# A minibinder for a carboxypeptidase-like regulatory domain

The surface this binder covers belongs to a carboxypeptidase-like regulatory domain-containing protein from *Aeoliella straminimaris*. It combines short β-strands with loops bearing nonpolar and charged side chains. All structures and outcomes here are computed, so experiments might show otherwise.

Target: MNRPGFSRLAFSMAAALLLSGCSTSDPMAVVTGVVTVGTTPVGPCSVQFHPVGGGRPIATTTEGEGSYQIALPPGTYNVVVRPSVHLPEGWKEGDPVPDPPVAVPKDYTQATTTKLQVKVEQPQDFTKDLQM

Starting binder, 83 residues: EITLYKEKGKLYFEVKGKDGKEYIVYIKVNKDDPDYFSVQIIDEDNNSFPFDEDKDEIIDIVSSMIGVEEDEIEDAVQKVLNQ

Computed backbone of the complex, before any changes:
Amino acid sequence: MNRPGFSRLAFSMAAALLLSGCSTSDPMAVVTGVVTVGTTPVGPCSVQFHPVGGGRPIATTTEGEGSYQIALPPGTYNVVVRPSVHLPEGWKEGDPVPDPPVAVPKDYTQATTTKLQVKVEQPQDFTKDLQM
Amino acid sequence: EITLYKEKGKLYFEVKGKDGKEYIVYIKVNKDDPDYFSVQIIDEDNNSFPFDEDKDEIIDIVSSMIGVEEDEIEDAVQKVLNQ
């Protein structure tokens, strides 16, 4: 007998969020999207959101098909993408690290050179795909 | 909750993120630029997320990416620096 118990846990977490929702100053937007090089999804990868003008970066990872979700306060962010690699069984620290399966163009791997930008003007959820 | 290990002169720790997933974090000082750390975060599926950042950004990036308290990451980084 299959039970959707994990879905029920997600329902409970949503109810907890609703309990915090009186006259709030919750300045966060949940931003979702897909990270691609051309039309090819990049995943898993890290996605770093660096505030323009300085400040504290916020990071997340993508799923294997390049999808991401992150909560961001209002602001403008330069977006850095760095691919992950899958470590072989038995890998130990000090062993060679494999090359990533999808090459991310070098300019997108640095906050000072990336052309990816996300602007959050209001704390309202939206979709932003990140095409490199 | 962070579990710190030292093996063969290298520091790493195991940590459970706020998402309930387990992570292994290796942090090493970059000898060519000691203001920057080489970081490798390994998830439960053996995916490695490598990056180089200055120490202040490491705390912010690691904390936000895996959902661990900043104080815990800061304490671990400090132990790497004192090695």

Each candidate edits the best design so far, initially the starting binder. Edited residues always belong to the binder.

## 1. Y26A + E53K + M65L

Y26 rests against target E93, E53 forms a salt bridge with target R82, and M65 covers target A59, T60 and T61. Should these edits be made, predicted recognition deteriorates sharply. No reliable pose emerges. Lysine facing arginine could be repulsive, but the edits cannot be separated.

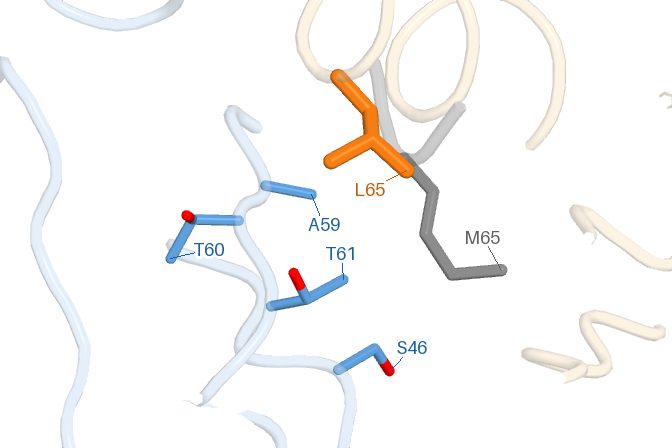
M65L near target S46, A59, T60 and T61, with the old side chain gray, the new orange and target residues blue. Only one of the repeated predictions is pictured each time, with dashes for its possible hydrogen bonds; the text follows the consensus of the predictions, so the two can differ.

## 2. F49Y + I61T

F49 lies across target P44, C45, S46, T61 and S84, while I61 meets target P57. Relative to the best design so far, the predicted interaction is weaker. Tyrosine keeps the same partners, but threonine only grazes the target and the pose shifts. An added hydroxyl or reduced nonpolar bulk could be responsible.

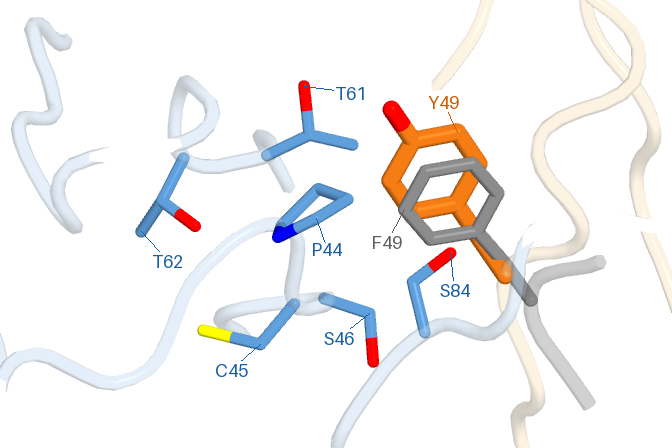
F49Y among target P44, C45, S46, T61 and S84.

## 3. Q40E + S64G

Q40 touches target W91. S64 meets target I58 and hydrogen-bonds to the backbone of target A59. The modelled interface is plausibly less stable after these edits. The binder moves, and E40 now hydrogen-bonds to target S46 and Q48. Glycine lacks serine's hydroxyl, which may loosen the helix's hold.

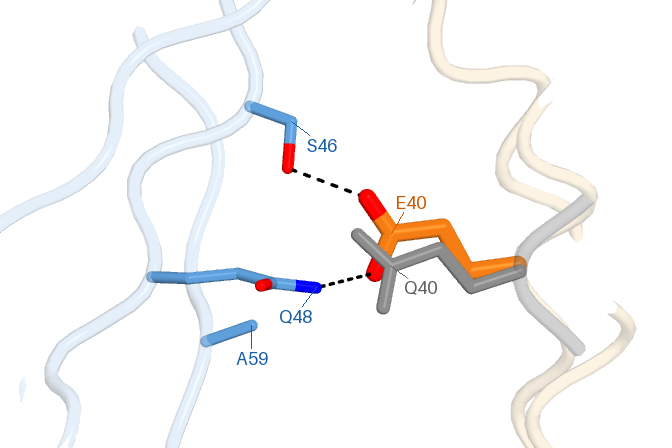
Q40E near target S46, Q48 and A59, with the old binder laid onto the new pose.

## 4. N46K + N47T

N46 pairs backbone to backbone with target L87, and N47 hydrogen-bonds to target H86. The edited binder shows a predicted gain in affinity, and both edits are carried forward. K46 keeps the pairing, while T47 makes only faint contact. Binder D52 takes over the salt bridge to target R82 from E53. The contacts do not clearly explain the gain, though threonine generally suits strands.

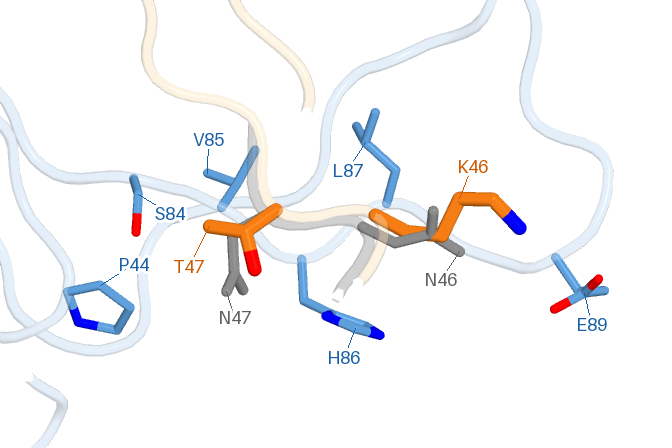
N46K + N47T beside target P44, V85, H86 and L87.

## 5. K46S + M65W

K46 pairs with the backbone of target L87, and M65 spans target S46, A59, T60 and T61. With these edits, recognition is expected to deteriorate greatly. The pairing survives, but tryptophan loses target T60. Its rigid rings may fit this strand surface less well than flexible methionine.

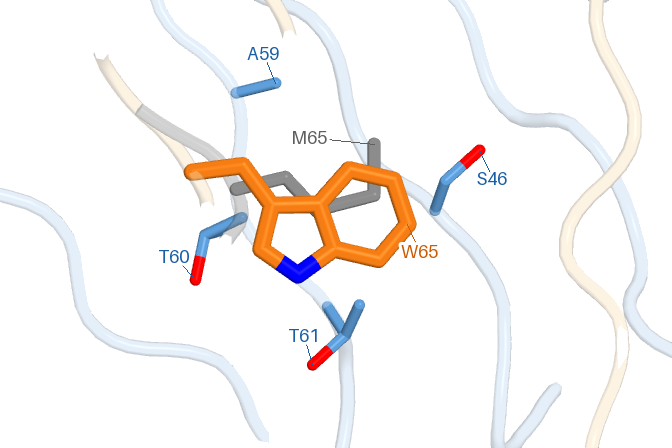
M65W against target S46, A59, T60 and T61.

## 6. Y26L + D52N

Y26 contacts target E93, and D52 bridges to target R82. The computed interaction is neither stronger nor weaker, and the edits are not kept. Leucine reaches target W91 as well as E93, while neutral asparagine only brushes R82. Either the bridge matters little or the new packing offsets its loss.

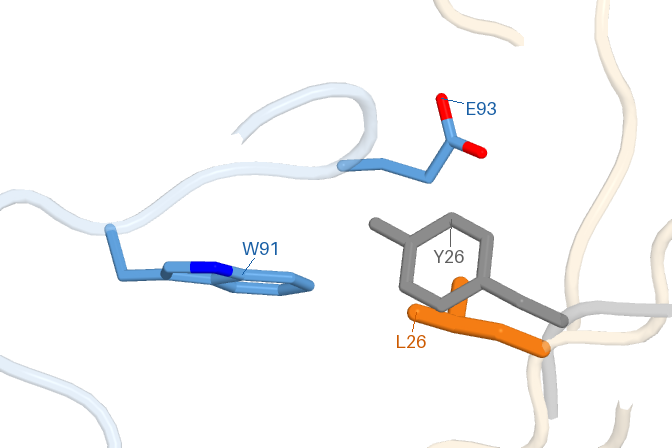
Y26L beside target W91 and E93.

## 7. F49Q + M65I

F49 covers target P44, C45, T61 and S84, with M65 on target S46, A59, T60 and T61. The predicted interface is plausibly far less stable. Glutamine retains only target S84, adding a hydrogen bond, and isoleucine retains only target A59. That bond probably cannot repay so much lost packing.

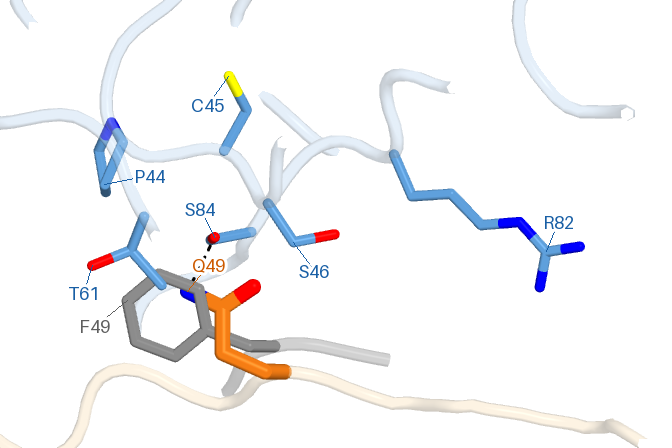
F49Q near target P44, C45, T61 and S84.

## 8. Y26G + Q40L

Y26 leans on target E93, while Q40 skims target W91, E93 and V97. The binder is predicted to gain affinity, and this pair is retained. L40 settles against target W91 and V97, a natural nonpolar match. G26 has no lasting contact, but binder L4 and Y5 now reach target E93, and Y5 also meets G94. Removing the ring may let this target loop approach the binder's first strand.

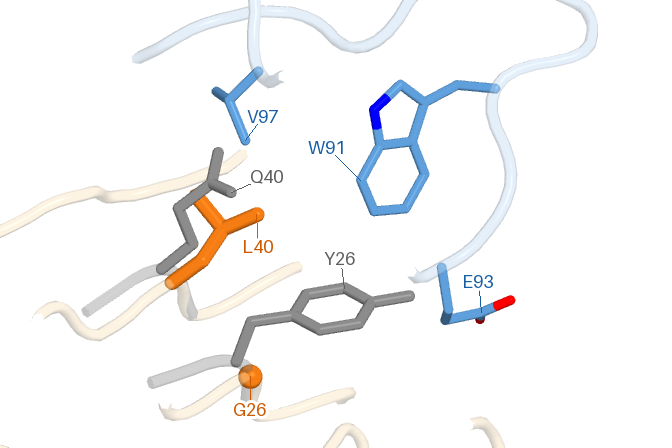
Y26G + Q40L facing target W91, E93 and V97.

## 9. Y5R + I42V + F49T

Y5 lies against target E93 and G94, I42 against target L87 and W91, and F49 on the patch around target C45. Should all three change, modelled recognition deteriorates severely. Valine keeps both partners, but arginine disengages, and threonine holds only target S46 and a hydrogen bond to S84. Losing two aromatic faces is a likely cost.

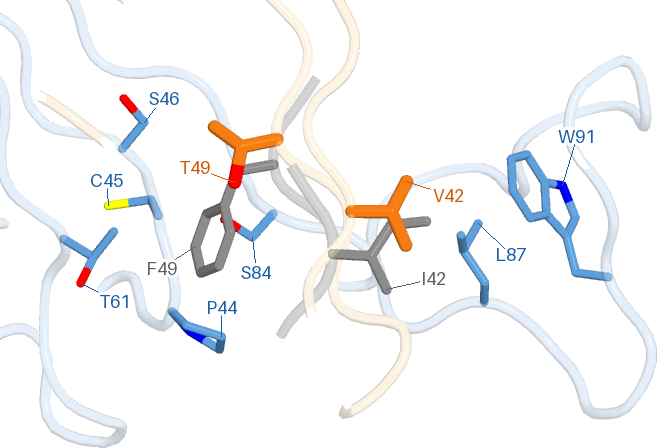
I42V + F49T near target P44, S46, S84, L87 and W91.

## 10. Y5E + S64L

Y5 covers target E93 and G94, and S64 hydrogen-bonds to target A59 beside I58. These edits make the predicted interaction much weaker. Glutamate scarcely meets target E93, whose charge may repel it. Leucine touches more of the target but forfeits the hydrogen bond, and binder F49 loses target P44 and T61.

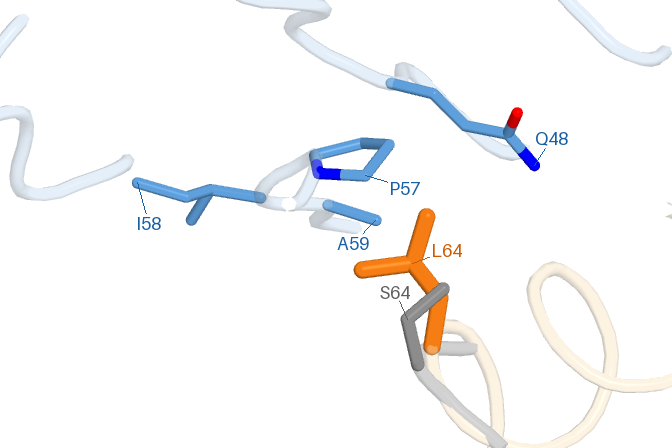
S64L near target Q48, P57, I58 and A59, with the old binder laid onto the new pose.

## 11. L4H + I42W

L4 touches target E93, and I42 sits against target L87 and W91. The computed interface is plausibly less stable. Histidine makes little contact, while tryptophan extends to target E93. Binder Y5 loses target G94 and binder Y12 loses target W91, suggesting that the added bulk disturbs the loop's fit.

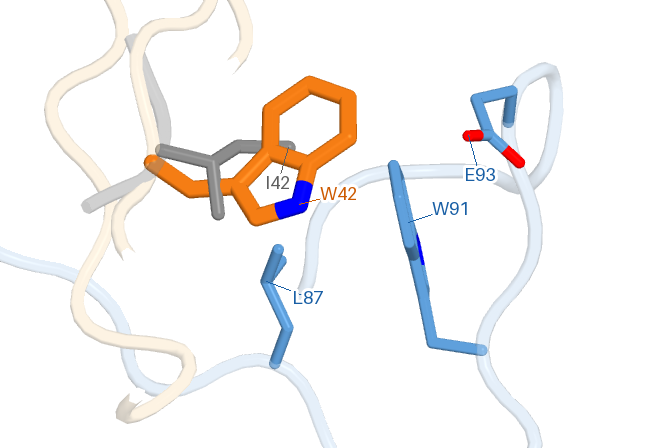
I42W beside target L87, W91 and E93.

## 12. S48W + E57S

S48 hydrogen-bonds to the backbone of target V85 and touches L87, while E57 meets target P57. The binder shows a large predicted loss in affinity. Tryptophan keeps the backbone pairing and reaches target W91, but serine nearly loses P57. Binder L4 and Y5 leave the target, perhaps because the large ring displaces the loop.

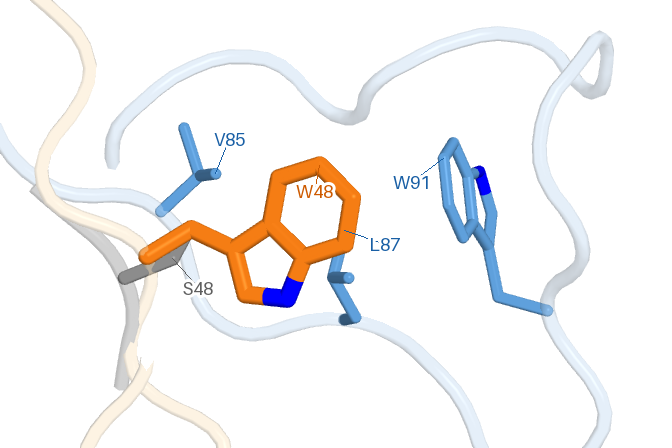
S48W against target V85, L87 and W91.

## 13. L4A + E57N

L4 rests on target E93, and E57 on target P57. With these edits, recognition is expected to deteriorate. Asparagine stays on the proline, but alanine loses contact and the neighbouring interactions rearrange, with binder Y12 leaving target W91. Leucine's reach may help seat the loop.

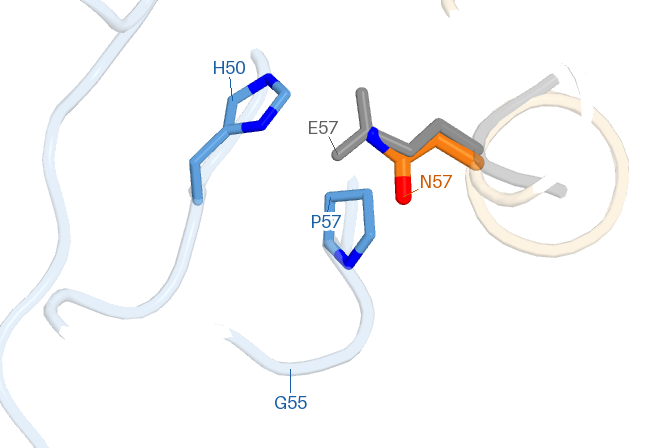
E57N near target H50, G55 and P57.

## 14. D45K + E53N + E57D

D45 grazes target H86, E53 grazes target Q48 and H50, and E57 contacts target P57. The predicted interaction becomes stronger, and all three edits are adopted. K45 lies loosely near target E63, and the other two keep their partners. Binder L40 gains target L87, although binder K46 loses its backbone pairing there. Reduced negative charge may suit this acidic target, but the contacts offer no clear explanation.

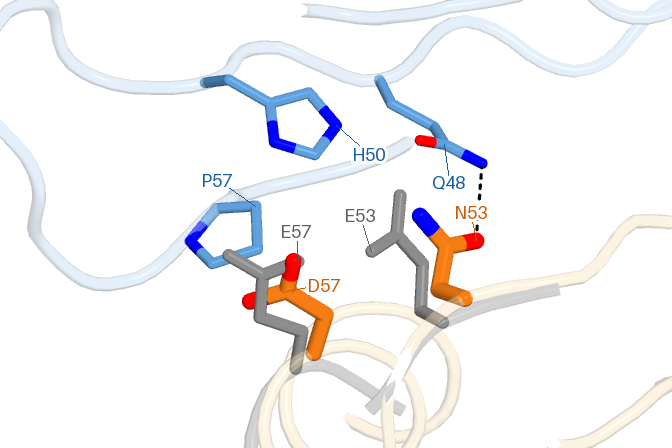
E53N + E57D near target Q48, H50 and P57.

## 15. F13L + G26Y

Neither F13 nor G26 contacts the target persistently. After these edits, the modelled interface is plausibly much less stable. Tyrosine meets target W91 and E93, while binder L4 and Y5 lose their hold. The ring may obstruct the loop, though F13L, still making no lasting contact, could instead disturb the binder's fold.

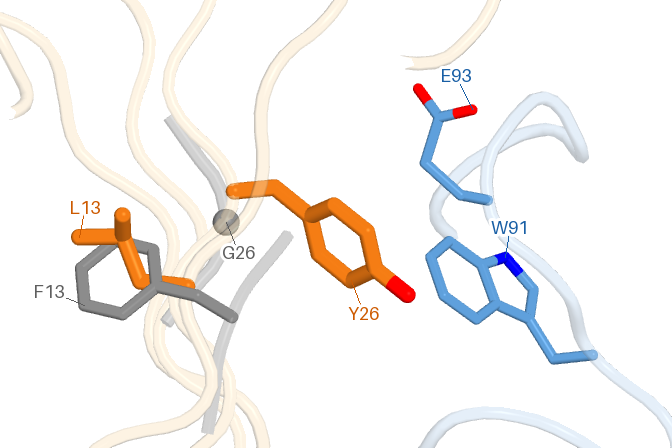
F13L + G26Y, with target W91 and E93.

## 16. Y5F + N53S

Y5 lies on target E93 and G94, and N53 brushes target Q48 and H50. Predicted affinity is on a par with the best design so far, which stays unchanged. Phenylalanine keeps both contacts, and serine makes no lasting ones. The ring at position 5 seems to matter more than its hydroxyl.

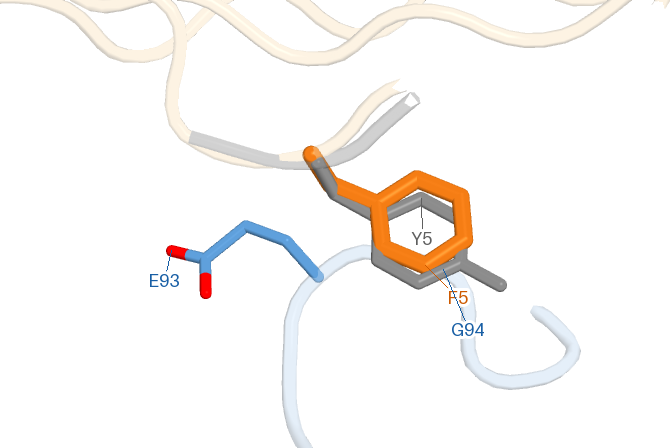
Y5F against target E93 and G94.

## What the target favors

Candidate 14 is the best design overall, with a confidently modelled interface and far better predicted binding than the start. It carries Y26G + Q40L + D45K + N46K + N47T + E53N + E57D.

Final binder: EITLYKEKGKLYFEVKGKDGKEYIVGIKVNKDDPDYFSVLIIDEKKTSFPFDNDKDDIIDIVSSMIGVEEDEIEDAVQKVLNQ

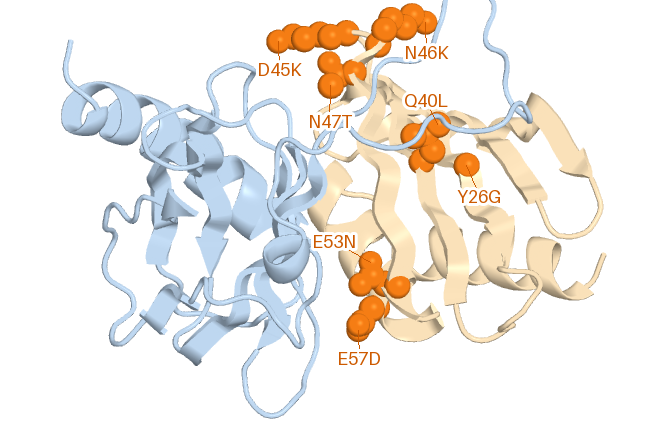
The final complex, with the target pale blue, the binder pale orange and side chains that differ from the start as orange spheres.

Because edits came in groups, individual preferences remain inferences. Over the target's strands, the predictions favor binder F49 and flexible M65, supported by nonpolar I61. Every candidate replacing one of these fares worse. Small serines suit binder positions 48 and 64, which hydrogen-bond to the backbones of target V85 and A59. Binder D52 pairs with target R82, though perhaps dispensably, and binder D60 and E70 pair with target R56.

At the target loop from L87 to V97, the predictions favor medium-sized nonpolar side chains at binder positions 4, 40 and 42, and an aromatic ring at 5. Glycine at 26, alongside L40, appears to leave the loop room. They argue against charge at binder position 5, small or polar replacements at 49, and tryptophan at 42, 48 or 65, where added bulk seems to cost existing contacts.